Designing a minibinder for a chorismate mutase domain

The starting design is a 66-residue minibinder that lays two helices against a mostly helical site on its target, a chorismate mutase domain-containing protein from Actinomycetes. All structures and outcomes here are computed predictions, unverified by experiment.

Target sequence, possibly one domain of the protein: MTEQEEPAASGAEDDVLAPLRDRLDAGDEQILGLIAQRMETCLEIARLKAEHGIPMMQPSRVGLVVGRARRFAADHGLPEEYLGDLFERIVAETCVQEDVLMAKLGEGSDR

Starting binder: FKPHMTEDDKVSLSQLRFHLREAERYARKVARAKAEGRSPEEVESHEITLAANKPNAARYIEYFAQ

A model of the two together, with the target as the first chain:
């Protein structure tokens, strides 16, 4: 029995698109890295706020961050709702993770 | 409720709605995980996330209460 993997039906398509797909993959890795770095910085800030008795989140700060994302979109020919919604989600997750961190720290300090 | 919403008001309302929706979602995840006999680690992870959404929702409720 001879069973050969069929040459990829998209072999020519893969040759043409592969360099661009590689660039997308690299860009995606950079985006993911920056999101991770942003979260790490925000958690560091949350630790300092807890140490100094500063409130964790302020709605005006969230509006500032989202507003910057919307203005960036306008300046770069991207839909404002796209980057606005994206940063609303980023900020919402950050605020959740800050309170997760605080819950873990509070459990430790009770002892 | 304000008759004229600023952009900050719109963002804050969007955040409030998100956190309320996530609290409901994670309450169901907790109930389901317990009913299915999932690992204690999975149950605890959902419970912590549920609990974290409550103070976030409260901060936005307070924002609108002035």

On binder helix 1, V11, Q15, F18 and H19 cover a patch formed by target V62, V66, R89 and A92, while S14 and Q15 hydrogen-bond to target E88. On binder helix 2, I48 and A52 meet target V96, D99 and V100, N56 and R59 make polar contacts with target D99, and Y60 and Y63 rest on target P59. Each candidate is made from the parent, the best design so far.

Candidate 1. Binder A52 sits against target V96 and D99, and binder Y63 against target P59. After A to G at position 52 and Y to F at position 63, does binding go down? Prediction: yes, it goes down, and the parent stays. No reliable pose emerges. Glycine may loosen the helix, but the two effects cannot be separated.

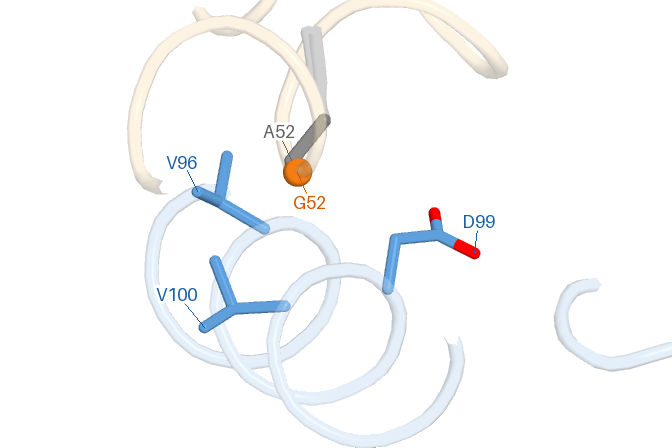
A to G at position 52, laid onto the parent's pose, with the old side chain gray, the new orange, and target V96, D99 and V100 blue. In every panel, a dashed line is a polar contact in that particular model; the text counts only contacts that most of the models share.

Candidate 2. Binder H19 touches target A92. Does the variant with H to W at position 19 bind less well than the parent? Prediction: yes, less well, so it is set aside. Its placement is uncertain, and tryptophan may be too bulky here.

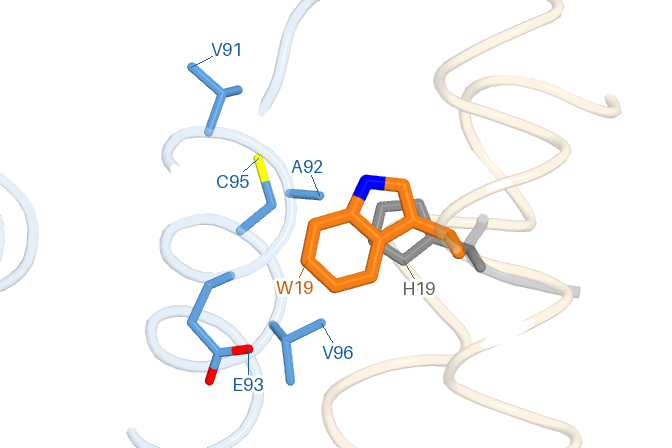
H to W at position 19, laid onto the parent's pose, near target A92, C95 and V96.

Candidate 3. Binder N53, on helix 2, only grazes target V96. Assume N to M at position 53 is introduced: does binding drop? Prediction: yes, it drops, and N53 stays. The complex is too uncertain for contacts to explain why.

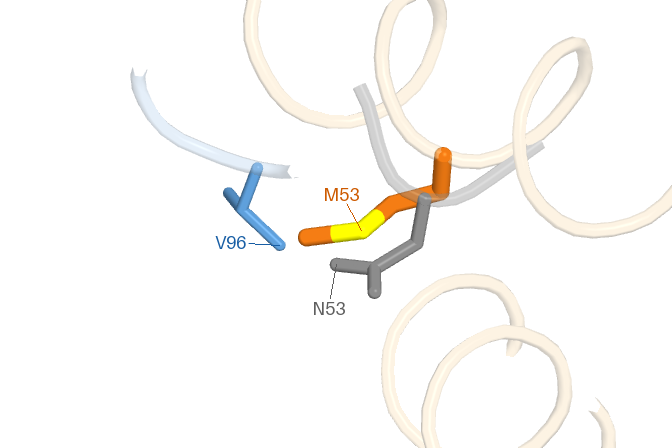
N to M at position 53, beside target V96.

Candidate 4. Binder P55, within helix 2, hardly reaches target D99. After P to K at position 55, does binding go down? Prediction: no, it goes up greatly, and this becomes the parent. K55 lies against target D99. Proline lacks the backbone NH that helices use for hydrogen bonding, so removing it probably steadies this stretch.

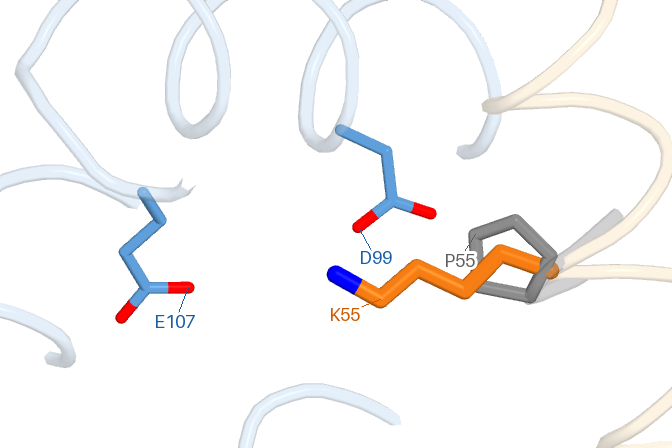
P to K at position 55, with target D99 and E107.

Candidate 5. Binder V11 rests on target V66. Does the variant with V to M at position 11 bind less well than the parent? Prediction: yes, less well, and V11 is kept. M11 reaches target V62 and E88 as well as V66. The wider contact does not explain the loss, though ordering a flexible side chain may carry a cost.

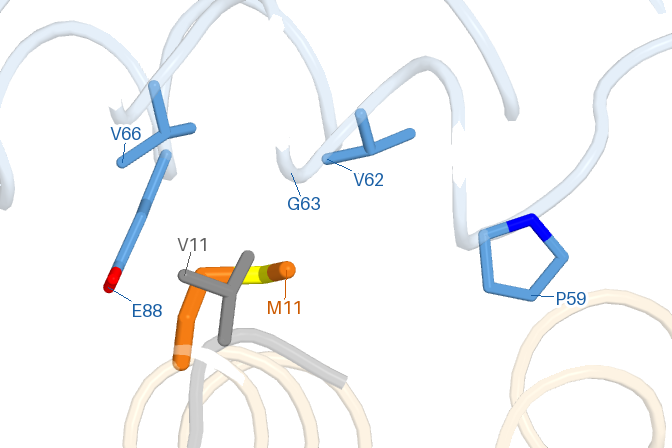
V to M at position 11, with target V62, V66 and E88.

Candidate 6. Binder Y60 lies against target M57 and P59. Assuming Y to E at position 60, does binding drop? Prediction: yes, it drops sharply, and the parent stands. No dependable pose is found. A charged carboxylate is probably a poor substitute for a ring on this nonpolar patch.

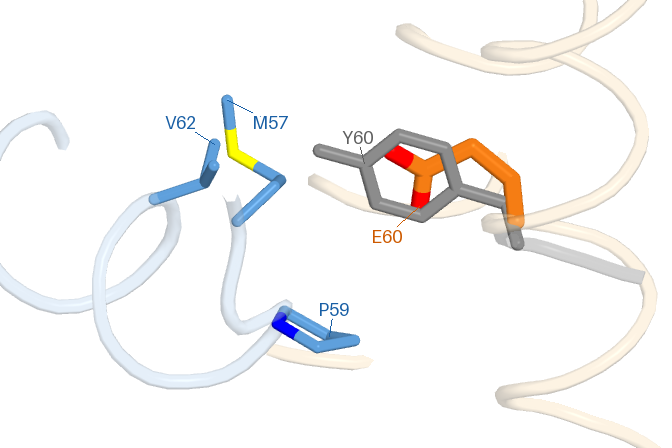
Y to E at position 60, with target M57, P59 and V62.

Candidate 7. Binder S14 hydrogen-bonds to target E88. After S to R at position 14, does binding go down? Prediction: no, it goes up instead, and R14 is carried forward. It forms a salt bridge with target E88, the likely source of the gain. Binder V11 also gains contact with that glutamate, while binder Q15 leaves target A92.

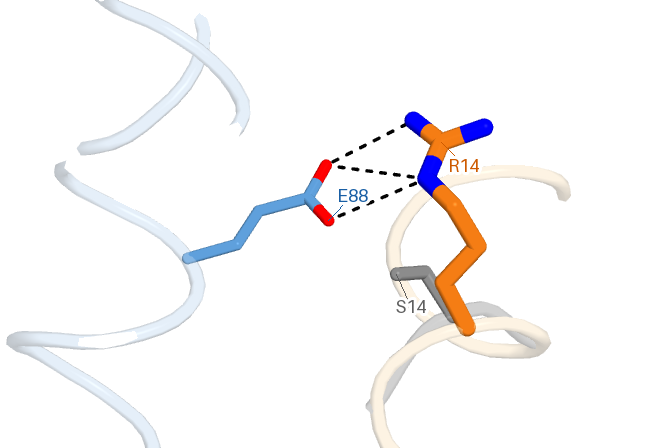
S to R at position 14, beside target E88.

Candidate 8. Binder A52 lies against target V96 and D99. Does the variant with A to W at position 52 bind less well than the parent? Prediction: yes, less well, so A52 remains. The binder adopts a different pose, with W52 against target V62, E88, V91, A92 and C95 and hydrogen-bonded to the target E88 backbone. The shift suggests that the original spot has no room for a large ring.

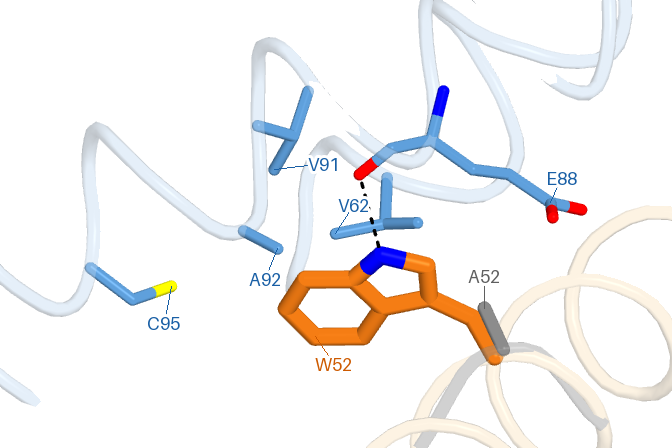
A to W at position 52, with the parent laid onto the candidate's pose, near target V62, E88 and A92.

Candidate 9. Binder V11 touches target V66 and E88, and binder H19 touches target A92. Suppose V to Y at position 11 and H to M at position 19 are introduced: does binding drop? Prediction: yes, steeply, and neither is kept. The binder cannot be placed reliably, and either mutation or both could be responsible.

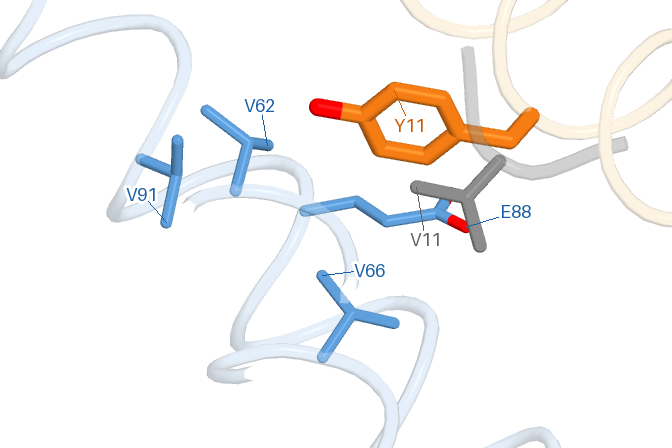
V to Y at position 11, with target V62, V66 and E88.

Candidate 10. Binder Q15 touches target V62 and hydrogen-bonds to the target E88 backbone. After Q to W at position 15, does binding go down? Prediction: yes, it goes far down, and Q15 stays. The pose is unresolved. A rigid ring probably cannot fit where the slender glutamine does.

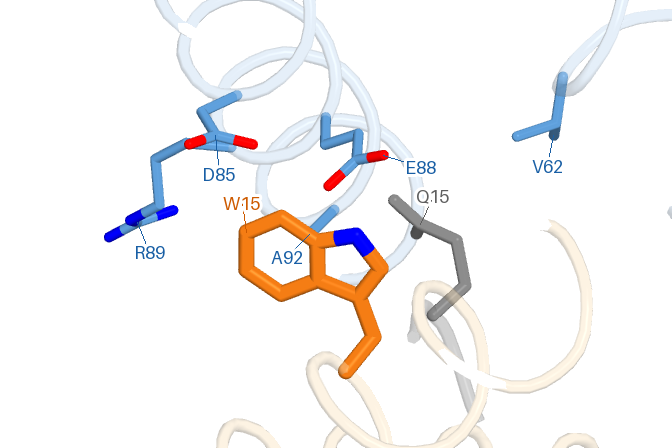
Q to W at position 15, with target V62, E88 and A92.

Candidate 11. Binder S12, on helix 1, just brushes target P59. Does the variant with S to M at position 12 bind less well than the parent? Prediction: no, about as well, and the parent is retained. M12 settles against target P59 and V62, but this extra contact appears to add little.

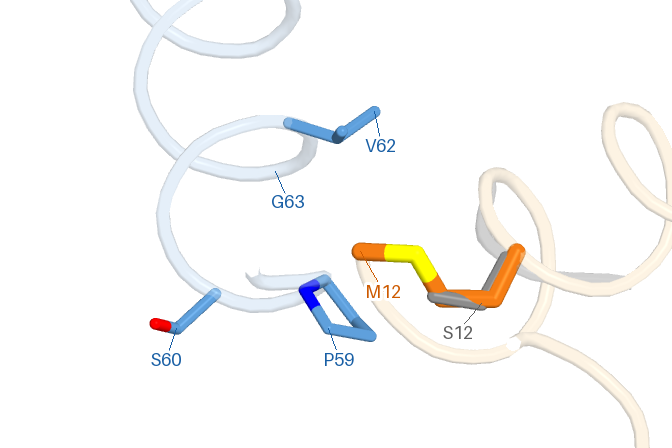
S to M at position 12, with target P59 and V62.

Candidate 12. Binder N56 rests on target C95 and hydrogen-bonds to its backbone and to target D99. Assuming N to W at position 56, does binding drop? Prediction: yes, it drops, so N56 stays. W56 keeps those contacts and adds target M57, Q58 and P59. Binder R59 gains target P59, but both it and binder Y60 lose target M57, suggesting that the ring displaces useful neighbours.

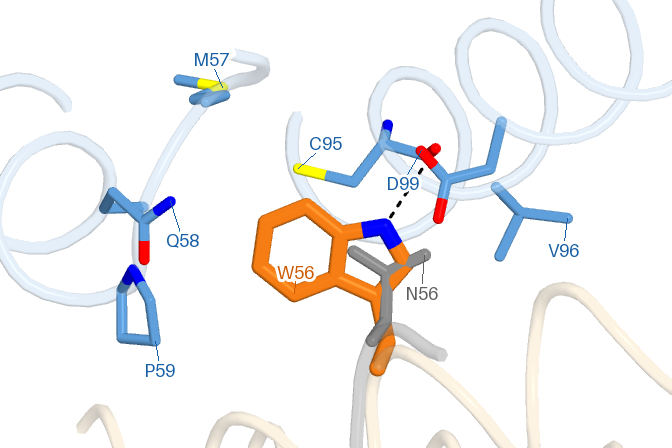
N to W at position 56, with target M57, P59, C95 and D99.

Candidate 13. Binder Q15 meets target V62 and the backbone of target E88. After Q to H at position 15, does binding go down? Prediction: yes, by a wide margin, and the parent stands. H15 keeps both interactions and also presses on target E88 and A92, so the contacts do not account for the loss. Glutamine's flexible shape may matter.

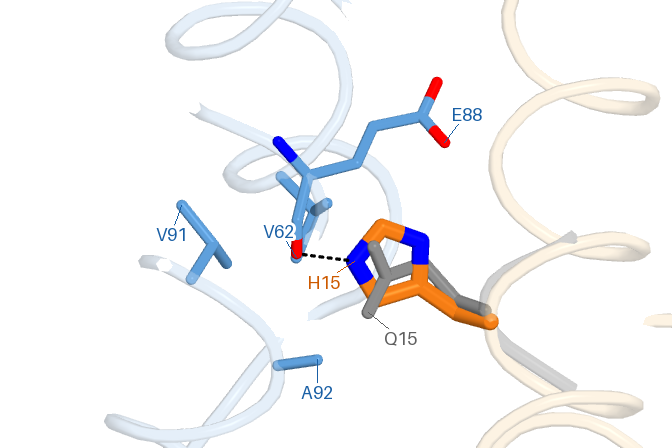
Q to H at position 15, with target V62, E88 and A92.

Candidate 14. Binder D8, on helix 1, skims target G63, and binder I48 sits on target V100. Does the variant with D to V at position 8 and I to L at position 48 bind less well than the parent? Prediction: no, it binds better, and both are carried forward. V8 meets target P59, and L48 spans target V100 and K104. Binder Q15 loses target V62, and binder E44 is no longer near the like charge of target E107. Better nonpolar packing may help, but neither mutation can be credited alone.

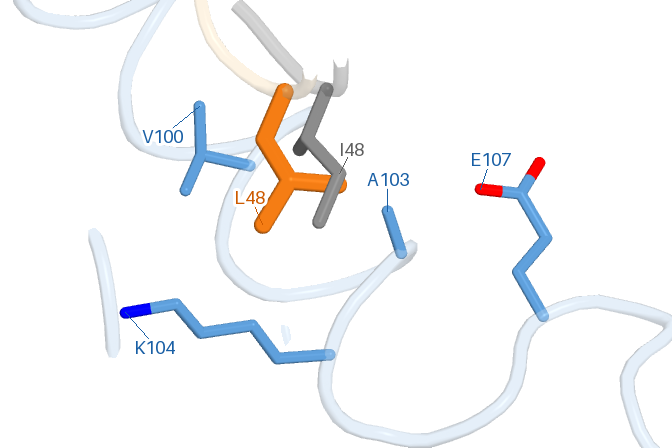
I to L at position 48, with target V100, K104 and E107.

Candidate 15. In this parent, binder N56 touches target C95 and hydrogen-bonds to target D99. Assume N to W at position 56 is introduced here: does binding drop? Prediction: yes, it drops severely, and N56 is retained. This time no trustworthy pose forms, consistent with tryptophan crowding the site.

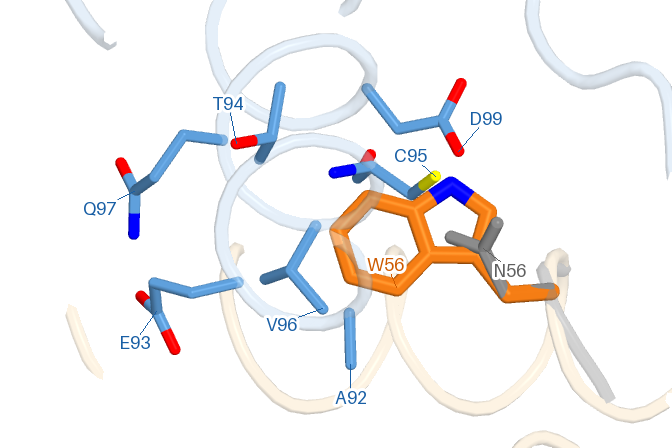
N to W at position 56, laid onto the parent's pose, near target C95, V96 and D99.

Candidate 16. Binder K55 now makes only glancing contact with target D99. After K to L at position 55, does binding go down? Prediction: no, it stays about level, and K55 remains. L55 leans on target D99, binder V8 gains target S60, and binder E44 again nears target E107. The earlier gain here therefore probably owes more to removing proline than to adding charge.

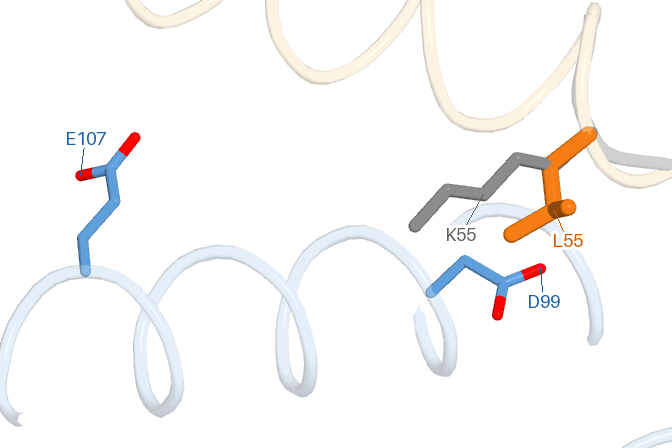
K to L at position 55, with target D99 and E107.

Candidate 17. Binder R59 touches target M57 and forms a salt bridge with target D99, while binder Y60 covers target M57 and P59. Does the variant with R to L at position 59 and Y to V at position 60 bind less well than the parent? Prediction: yes, far less well, and neither is kept. L59 scarcely reaches target P59, V60 has no lasting target contact, and binder N56 loses target C95. The shorter side chains probably leave this patch uncovered, though each one's share is unknown.

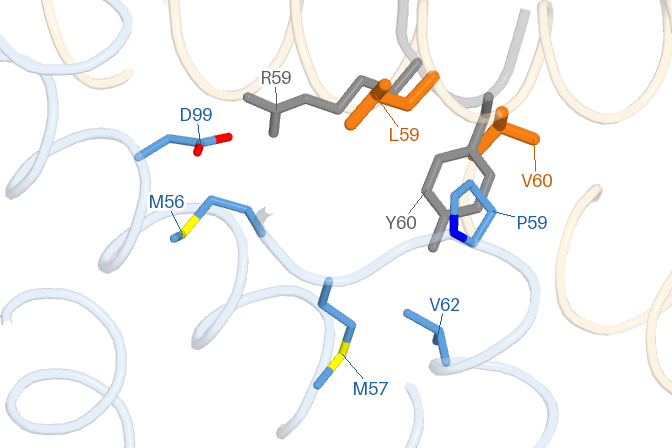
R to L at position 59 and Y to V at position 60, with target M57, P59 and D99.

The best design overall is candidate 14, which carries D to V at position 8, S to R at position 14, I to L at position 48 and P to K at position 55. It is predicted to bind far better than the start, with a confidently modelled interface.

Final binder: FKPHMTEVDKVSLRQLRFHLREAERYARKVARAKAEGRSPEEVESHELTLAANKKNAARYIEYFAQ

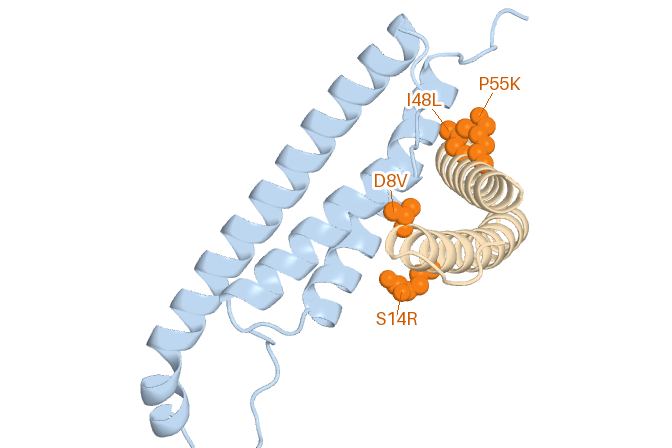
The whole final complex, with the target pale blue, the binder pale orange, and side chains that differ from the start as orange spheres.

On binder helix 1, the predictions favor arginine at 14 to pair with target E88, glutamine at 15 to reach that residue's backbone, and compact valine at 11 against target V66. Binder F18, never varied, and H19 cover target A92. Nonpolar binder V8 and L48 are favored as a pair, meeting target P59 from one helix and target V100 and K104 from the other.

On binder helix 2, they favor small alanine at 52 against target V96 and a helix-friendly residue, lysine or leucine, at 55. Binder N56 and R59 supply a hydrogen bond and a salt bridge to target D99, while aromatic binder Y60 and Y63 cover the patch around target M57 and P59. The predictions disfavor proline at binder position 55, glutamate at 60, shortening 59 and 60 together, methionine at 11 or 53, histidine at 15, and tryptophan at 15, 19, 52 or 56. On this surface, fit appears to matter more than extra contact.